# Substitutions in an antibody Fv against a DUF3906 domain-containing protein

Target, a DUF3906 domain-containing protein: MNLYRFEVTLKGNEVIHVVIAAENDEDAFRLVDVEIEKHFLKLPEIQDISLYEKKKIRKGNGFVLSRLETA

Starting antibody Fv, heavy chain then light chain: VH: EVQLQQSGTVLARPGTSVKMSCKASGYTFTDYNIHWVKQRPGQGLEWIGSINTKNGEANYKQKFKGKAKLTAVTSASTAYMEVNSLTNEDSAVYYCTRLGYNSKLDYWGQGTLVTVSA VL: DIQMTQTTSSLSASLGDRVTIGCRASQDIWRQVNWYQQKPDGAVRLLIYYATSLGSGVPSRFSGSGSGTHFSLTISNLEQEDIGTYFCHQRFTKPRTFGSGTKLEIK

This is the structural model for those sequences.
Amino acid sequence: MNLYRFEVTLKGNEVIHVVIAAENDEDAFRLVDVEIEKHFLKLPEIQDISLYEKKKIRKGNGFVLSRLETA
Amino acid sequence: EVQLQQSGTVLARPGTSVKMSCKASGYTFTDYNIHWVKQRPGQGLEWIGSINTKNGEANYKQKFKGKAKLTAVTSASTAYMEVNSLTNEDSAVYYCTRLGYNSKLDYWGQGTLVTVSA
Amino acid sequence: DIQMTQTTSSLSASLGDRVTIGCRASQDIWRQVNWYQQKPDGAVRLLIYYATSLGSGVPSRFSGSGSGTHFSLTISNLEQEDIGTYFCHQRFTKPRTFGSGTKLEIK
């Protein structure tokens, strides 16, 4: 079981990060679409999905969610 | 019809800079990022970076940070790349391409040849 | 970074042949591969996305296959216009990387 963080580009140049718990990479990529559908009232066009980070799920693991060099 | 028209061939001297253009037509410029790709003579394709055409944010492969500068002018539907401190290693064809649906680089410019010589 | 390896740098074939071009990823990337064609004049276009899906306007004689670490591009009934260099491209993680290319020539 792994924790995945994806960088997702939506039409109109919106970039979001989606975090998924999944057993393998294939399921994680598929679940990105599912989580986006749950989150948005109107399903956006997904241009790009890129795996950003992957970690095993265990005590003490996590991600820092920040924008590098935010103005 | 989607088109990306790139500026013409550049012959440059070492130590100078070159700024090249990529003019988009046939779609809403601010809906899609523009990516830039380098190809040295007889070699493969190398990703340089991308520009968010709506807000102007650029992302670079680490080796090109400080070497390339990506900008976009929305009123002209044009993306630009400037490459500074030119050396022989910068002699290449540079392509612009559009990031479309499902991670496709779906439209490509014709390329801009940059030749750096003393 | 993920390395994409195209072991065959050039390939010669006859018109009408069935040609297969291979590509290997340095790690499991599932189906996160696109294929691009570069014509001799330098023009680049998308052929295949998501390992197997045909790009817009691409002739059906082009097909893609593979998953995991091994991927193939197949051209059936080779035509003169198919001369060029073929690149695989991983879309799994950043930075995006291309294979070194396989140049296709007609004998």

Structures and effects alike are computed, the effects from scores of the modelled interface, and none of them was measured in an experiment. Residues are numbered sequentially along each chain.

## Trial 1: heavy-chain Asn52→Leu, light-chain Phe92→Tyr

What happens when Asn52 in CDR-H2 becomes greasy and Phe92 in CDR-L3 gains a hydroxyl?

The pair is predicted to bind more tightly than the start, and it becomes the current lead. Asn52 had packed on the target's Asn13 and hydrogen-bonded to its backbone; Leu52 packs on Val15 instead. Tyr92 keeps Phe92's packing on Asp25, Phe29 and Leu51, and its backbone pairing with Leu51, while adding a hydrogen bond to Asp25. That extra polar contact on an aromatic ring probably helps, though the trial can't separate the two substitutions.

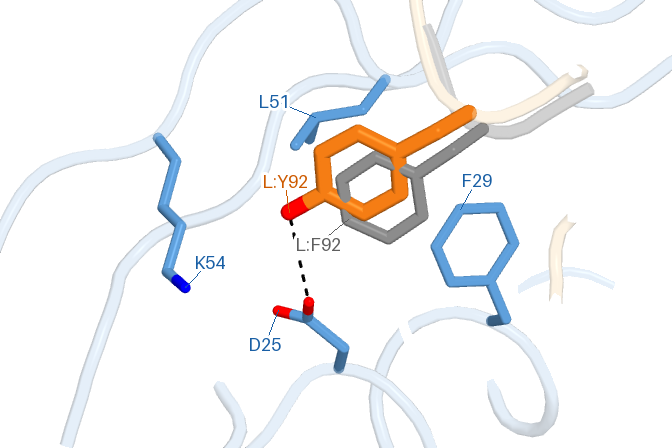
Light-chain Phe92→Tyr, with the old side chain in gray, the new one in orange and target residues Asp25, Phe29, Leu51 and Lys54 in blue. The close-ups each come from a single predicted structure, whose polar contacts are dashed; some don't hold up in repeat predictions, and the text doesn't count them.

## Trial 2: heavy-chain Tyr32→Lys, Asn33→Thr, Ser103→Glu

Can two CDR-H1 positions and one in CDR-H3 change together, bringing in one positive and one negative charge?

The triple is far inferior by the score, so the current lead stays. In the lead, Tyr32 packs on Lys11 and Gln47, Asn33 makes only slight contact with Thr9 and Asn13, and Ser103 bonds with Gln47 and Asp48. The new model is too uncertain for its contacts to be read. One plausible reason is charge: Lys32 would sit near the target's Lys11, and Glu103 near its Asp48.

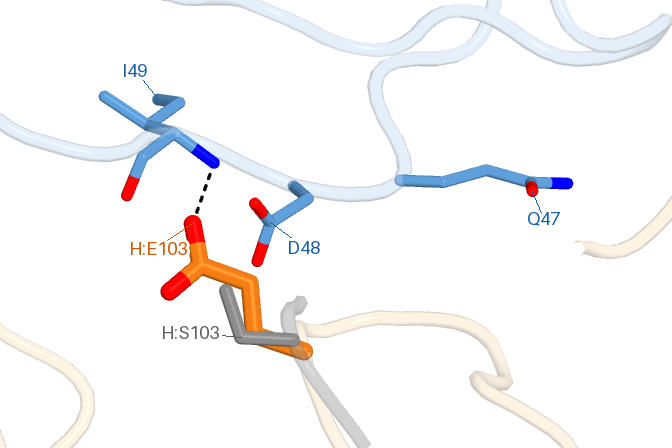
Heavy-chain Ser103→Glu, with target residues Gln47, Asp48 and Ile49.

## Trial 3: light-chain Trp30→Tyr, Tyr92→Phe

Do two light-chain aromatics, in CDR-L1 and CDR-L3, tolerate exchange for other aromatics?

Computed binding goes down, and the current lead is kept. Trp30 had packed on Glu26 and Phe29; Tyr30 packs on Asp25 and Glu26, leaving Phe29. Phe92 retains the packing and the backbone pairing with Leu51 but gives up the hydrogen bond to Asp25. The loss of that bond probably contributes, as may the smaller ring at position 30.

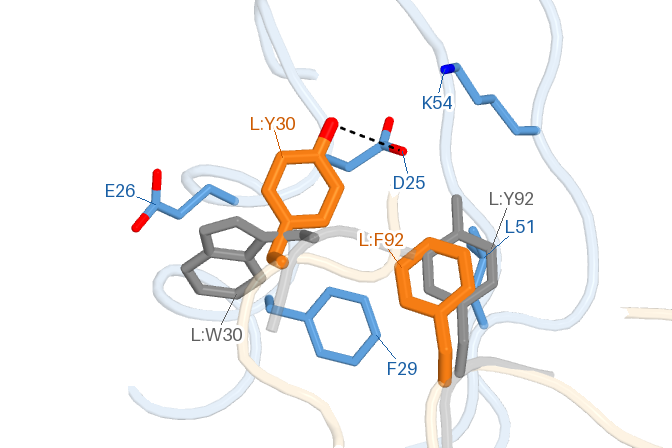
Light-chain Tyr92→Phe and Trp30→Tyr, with target residues Asp25, Glu26, Phe29, Leu51 and Lys54.

## Trial 4: heavy-chain Tyr32→Ile, light-chain Thr93→Leu, Arg96→Asp

What if CDR-H1 loses an aromatic while CDR-L3 gains a greasy residue and reverses a charge?

The modelled interaction gets much weaker, and the current lead stands. Before the change, Tyr32 packs on Lys11 and Gln47, Thr93 hydrogen-bonds to the backbone of Leu51, and Arg96 forms a salt bridge with Asp48. Afterwards the binding pose is unsettled, so no new contacts can be trusted. Replacing Arg96 with an acid would set two negative charges near each other, a likely but unisolated part of the loss.

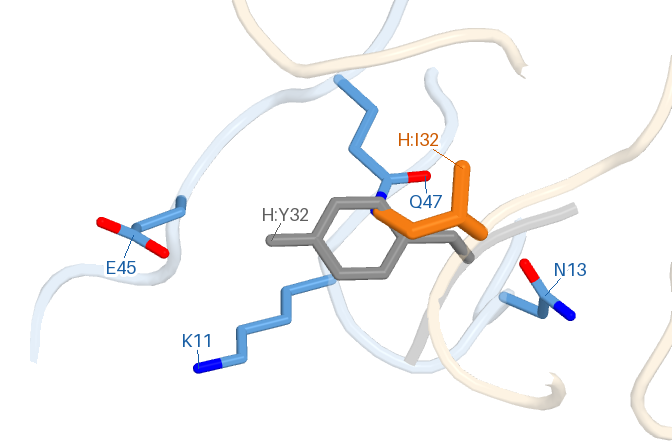
Heavy-chain Tyr32→Ile, with target residues Lys11, Asn13, Glu45 and Gln47.

## Trial 5: heavy-chain Asn33→Arg, Tyr101→Leu, light-chain Arg91→Leu

Three positions with only slight target contact change at once, in CDR-H1, CDR-H3 and CDR-L3. Does anything come of it?

This combination is superior by the score and becomes the current lead. Asn33 only grazed Thr9 and Asn13, whereas Arg33 packs on Thr9 and hydrogen-bonds to it. Leu101 packs on Glu45, where Tyr101 had little hold. Leu91 touches Ile49 as lightly as Arg91 did. Arginine's longer side chain probably lets position 33 engage the strand, but the gain belongs to the group.

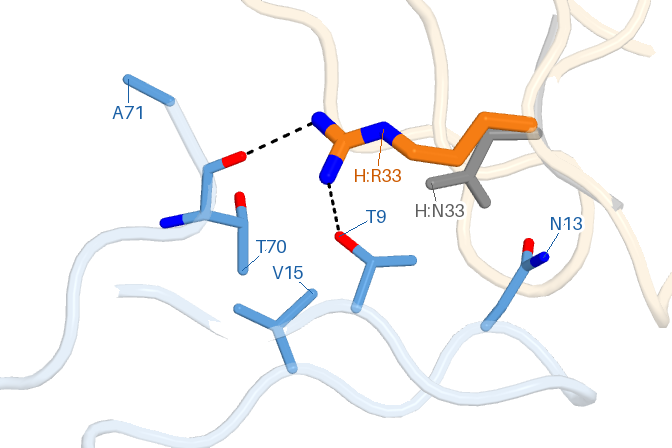
Heavy-chain Asn33→Arg, with target residues Thr9, Asn13, Val15, Thr70 and Ala71.

## Trial 6: heavy-chain Glu57→His, light-chain Tyr92→Asn, Thr93→Leu

Could a smaller polar residue do the work of Tyr92 while its neighbor turns greasy and Glu57, in CDR-H2, loses its negative charge?

These substitutions are computed to be strongly unfavorable, and the current lead remains. Asn92 keeps both the hydrogen bond to Asp25 and the backbone pairing with Leu51, but loses the packing on Asp25, Phe29 and Leu51. Leu93 packs on Leu51 as Thr93 did, and His57 loses its predecessor's contact with Thr70. The missing aromatic surface at position 92 is a likely cause, since its hydrogen bonds survive.

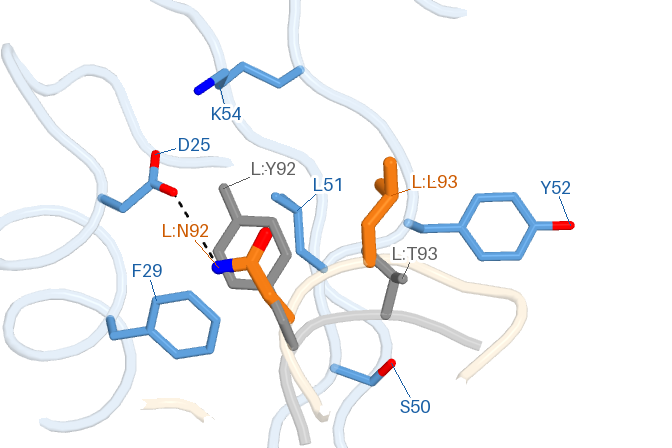
Light-chain Tyr92→Asn and Thr93→Leu, with target residues Asp25, Phe29, Ser50, Leu51, Tyr52 and Lys54.

## Trial 7: heavy-chain Leu52→Asn, Leu101→Tyr

Both positions return to their starting residues, now beside Arg33 and Tyr92. Is that a step back?

Computed binding goes up, and the pair forms the new current lead. Asn52 packs only on Asn13, giving up Val15 and Thr70. Tyr101 still packs on Glu45, adds Gln47 and forms a hydrogen bond to Glu45. Around them, Asp31 gains a salt bridge with Lys11, and Arg33 moves its hydrogen bond from Thr9 to the backbone of Asn13. Polar side chains may suit this mostly polar patch better, although either substitution could be responsible.

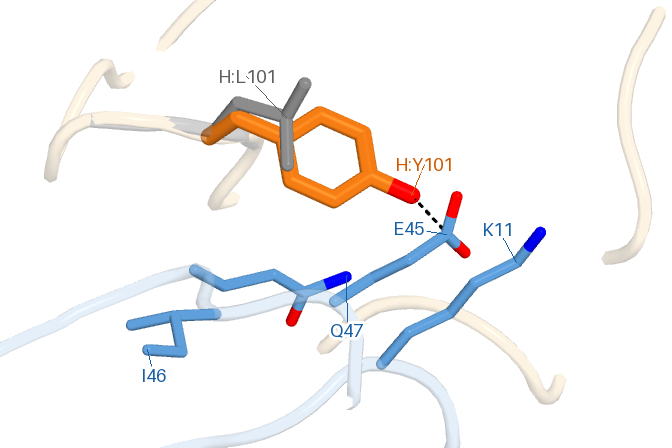
Heavy-chain Leu101→Tyr, with target residues Lys11, Glu45, Ile46 and Gln47.

## Trial 8: heavy-chain Ile51→Asp, Asn52→Leu, light-chain Trp30→Phe

What follows from putting a charge at position 51 of CDR-H2, restoring Leu52 beside it and trimming Trp30 to Phe?

The triple is predicted to bind far more weakly, so the current lead is unchanged. Asp51 finds no steady target contact, and Leu52 only brushes Asn13. Phe30 packs on Asp25 and Glu26, whereas Trp30 had covered Glu26, Phe29 and Arg30. Arg33 also loses a salt bridge with Glu69. The smaller ring at position 30 probably covers less of the helix, but the blame cannot be divided.

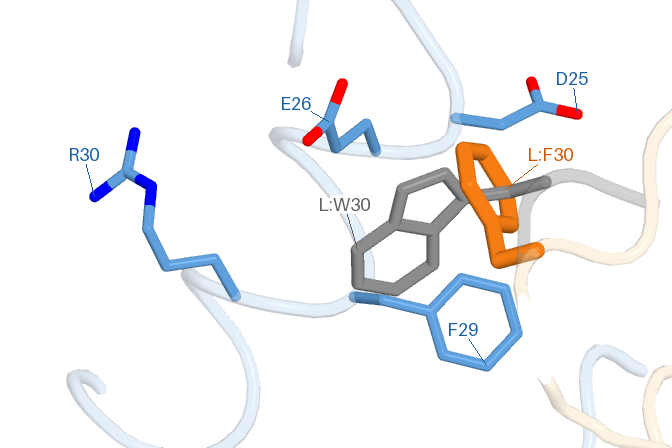
Light-chain Trp30→Phe, with target residues Asp25, Glu26, Phe29 and Arg30.

## Trial 9: heavy-chain Tyr32→Asn, Gly100→Asp, Ser103→Thr

Will CDR-H1 and CDR-H3 accept a smaller polar residue, a new acid and a slightly larger hydroxyl side chain?

The set is inferior by the score, and the current lead holds. Asn32 only grazes Asn13 and Gln47, where Tyr32 had packed on Gln47. Asp100 lies close to the target's Glu45, a pairing of like charges. Thr103 preserves Ser103's bonds to Gln47 and Asp48. Repulsion at Glu45 is a reasonable suspect, alongside the lost tyrosine contact.

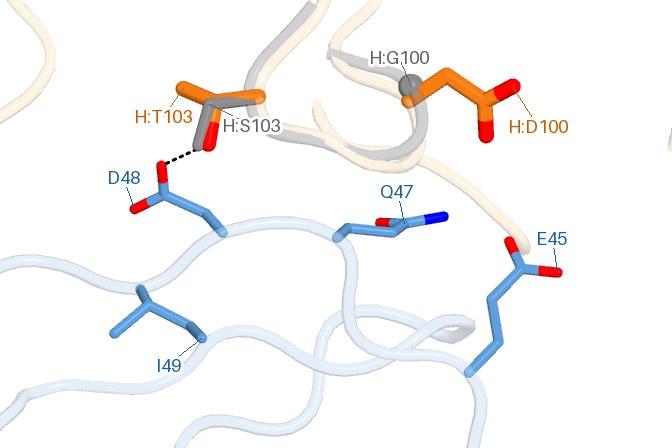
Heavy-chain Ser103→Thr and Gly100→Asp, with target residues Glu45, Gln47, Asp48 and Ile49.

## Trial 10: heavy-chain Asp31→Glu, Asn59→Phe, Tyr101→Ala

One acid replaces another in CDR-H1, CDR-H2 gains an aromatic and CDR-H3 loses one. Where does the balance fall?

The modelled interaction gets stronger, and this design becomes the current lead. Glu31 keeps every contact of Asp31, including the salt bridge with Lys11. Phe59 packs on Glu69 and Ala71, where Asn59 had no steady contact. Ala101 still packs on Glu45 but loses the hydrogen bond to it and the packing on Gln47. The new aromatic contact probably outweighs what is lost at position 101, though no variant here tests it alone.

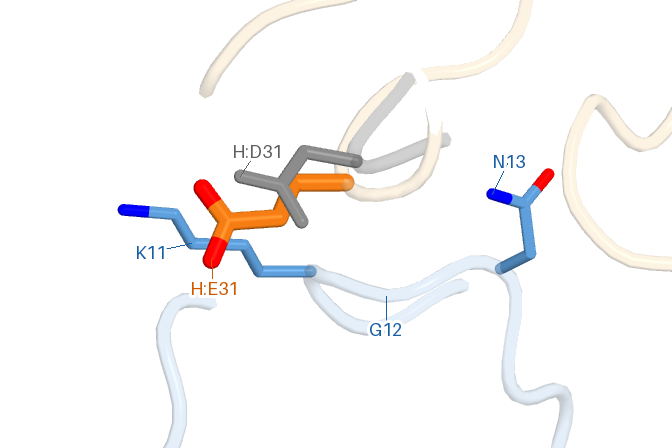
Heavy-chain Asp31→Glu, with target residues Lys11, Gly12 and Asn13.

## Trial 11: heavy-chain Arg33→Asn, Ala101→Tyr, light-chain Tyr92→Phe

Three positions go back to their starting residues. How much does the design depend on them?

Computed binding falls steeply, and the current lead stays in place. Arg33 had packed on Thr9 and Asn13, hydrogen-bonded to Asn13 and formed a salt bridge with Glu69; Asn33 keeps only a hydrogen bond to Asn13. Tyr101 gains packing on Lys11, Ile46 and Gln47, while Phe92 loses the hydrogen bond to Asp25. Losing arginine's charge and reach is a likely contributor, with the share of each substitution unknown.

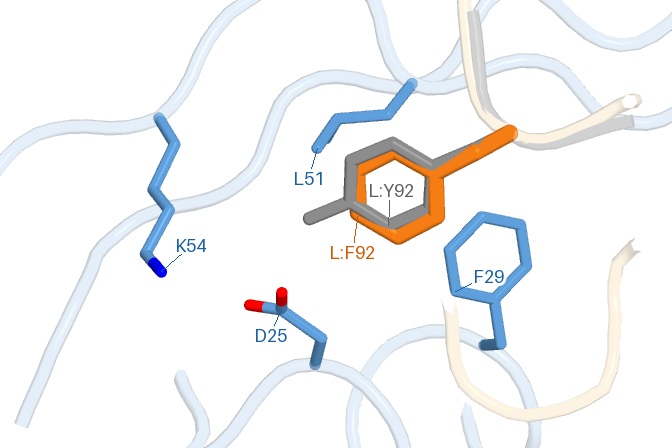
Light-chain Tyr92→Phe, with target residues Asp25, Phe29, Leu51 and Lys54.

## Trial 12: heavy-chain Lys54→Asn, Gly100→Thr, light-chain Lys94→Arg

Is a positive charge at light-chain position 94 enough, whatever carries it, while two heavy-chain loop residues also change?

The trio is predicted to bind more weakly, and the current lead is retained. Arg94 keeps the salt bridge with Glu7 and adds one with Asp48, but loses packing on Glu7, Ser50 and Ala71 and hydrogen bonds to Ser50 and Thr70. Asn54 holds the contacts of Lys54, and Thr100 makes only slight ones. It seems that charge alone does not replace the snug fit of Lys94.

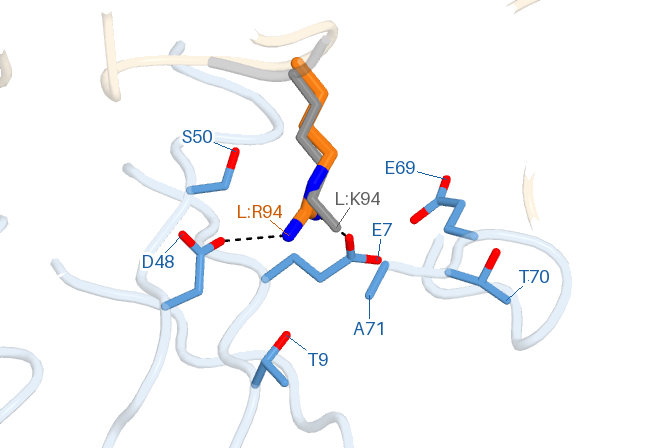
Light-chain Lys94→Arg, with target residues Glu7, Thr9, Asp48, Ser50, Glu69, Thr70 and Ala71.

## Trial 13: heavy-chain Phe59→Lys, Ser103→Arg

Since the target offers acids near both positions, would two basic residues do well?

They are computed to be highly unfavorable together, and the current lead stands. Lys59 does form a salt bridge with Glu7 and packs on Glu69, but leaves Ala71. Arg103 keeps the backbone pairing with Gln47 and packs on Asp48 and Ile49, losing the side-chain hydrogen bond to Asp48. Arg33 also loses its salt bridge with Glu69. Arginine may simply be too bulky for serine's place.

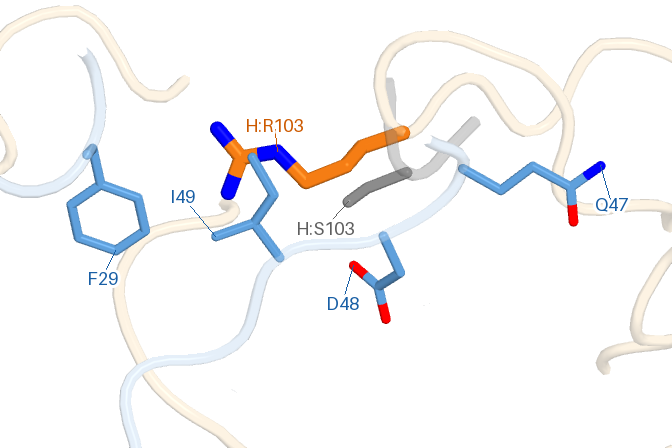
Heavy-chain Ser103→Arg, with target residues Phe29, Gln47, Asp48 and Ile49.

## Trial 14: light-chain Trp30→Lys, Tyr92→Ser

Can charge and small size replace the two light-chain aromatics that face the helix?

The exchange is far inferior by the score, leaving the current lead as it was. Lys30 gains a salt bridge with Asp25 but no longer packs on Phe29 or Arg30. Ser92 keeps only the backbone pairing with Leu51, without the hydrogen bond to Asp25 or any of the packing. The loss of aromatic surface on both sides of Phe29 probably costs more than the new salt bridge returns.

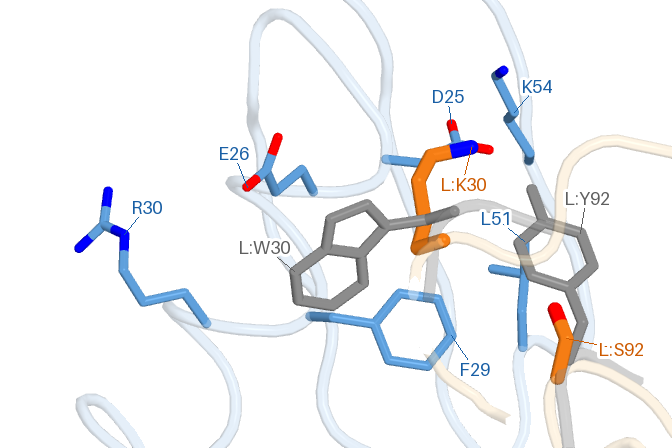
Light-chain Tyr92→Ser and Trp30→Lys, with target residues Asp25, Glu26, Phe29, Arg30, Leu51 and Lys54.

## Trial 15: heavy-chain Glu31→Asp, Lys54→Arg

If each residue is swapped for another of the same charge, does binding notice?

Predicted binding is essentially unchanged, and the current lead is kept. Asp31 loses the salt bridge with Lys11 but retains its packing there and its bonds with Gly12 and Gln47. Arg54 keeps the hydrogen bond to the backbone of Gly12 and the packing on Asn13, adding contact with Gly12. Small losses and gains may cancel, as the charges are conserved.

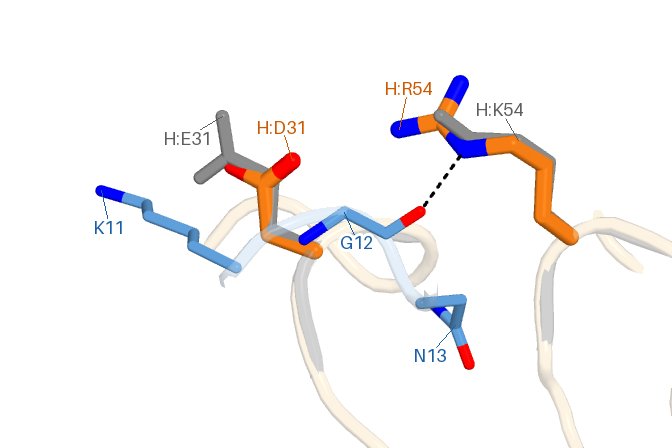
Heavy-chain Glu31→Asp and Lys54→Arg, with target residues Lys11, Gly12 and Asn13.

## The best design and what this target wants

The best design overall is the one from the tenth trial, predicted to bind far more tightly than the start. It carries heavy-chain Asp31→Glu, Asn33→Arg, Asn59→Phe and Tyr101→Ala, with light-chain Arg91→Leu and Phe92→Tyr.

Best design, heavy chain then light chain: VH: EVQLQQSGTVLARPGTSVKMSCKASGYTFTEYRIHWVKQRPGQGLEWIGSINTKNGEAFYKQKFKGKAKLTAVTSASTAYMEVNSLTNEDSAVYYCTRLGANSKLDYWGQGTLVTVSA VL: DIQMTQTTSSLSASLGDRVTIGCRASQDIWRQVNWYQQKPDGAVRLLIYYATSLGSGVPSRFSGSGSGTHFSLTISNLEQEDIGTYFCHQLYTKPRTFGSGTKLEIK

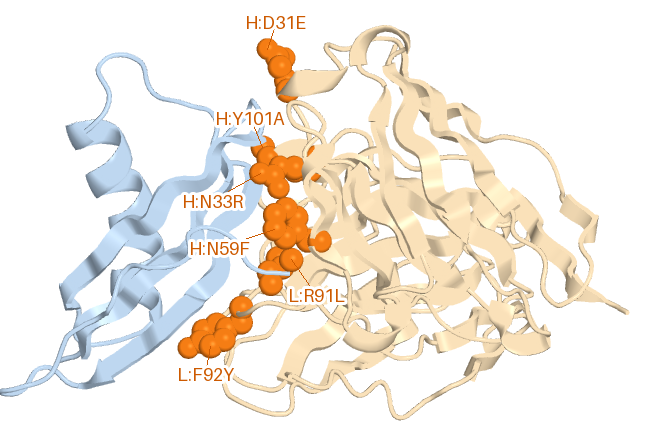
The whole final complex, with the target in pale blue, the binder in pale orange and the side chains that differ from the start as orange spheres.

On the light chain, the predictions favor large aromatics around the target's Phe29: Trp at position 30 and Tyr at 92, whose hydroxyl also reaches Asp25. Every replacement tried for either lowers the score, always in company. Position 94 favors Lys over Arg, and Arg96 is best left opposite Asp48.

On the heavy chain, position 33 favors Arg, which can serve both Asn13 and Glu69. Position 31 wants an acid near Lys11, with Asp and Glu nearly equivalent. Position 32 favors Tyr, position 59 an aromatic against Ala71, and position 103 a small Ser. Position 54 accepts Lys or Arg. Positions 52 and 101 give mixed results, so neither supports a firm rule.

What to avoid is an acid facing Glu45 or Asp48, bulk at position 103, and a salt bridge bought by giving up aromatic packing. Most of these substitutions were tried in groups, so each lesson is a computed tendency, not a proven cause.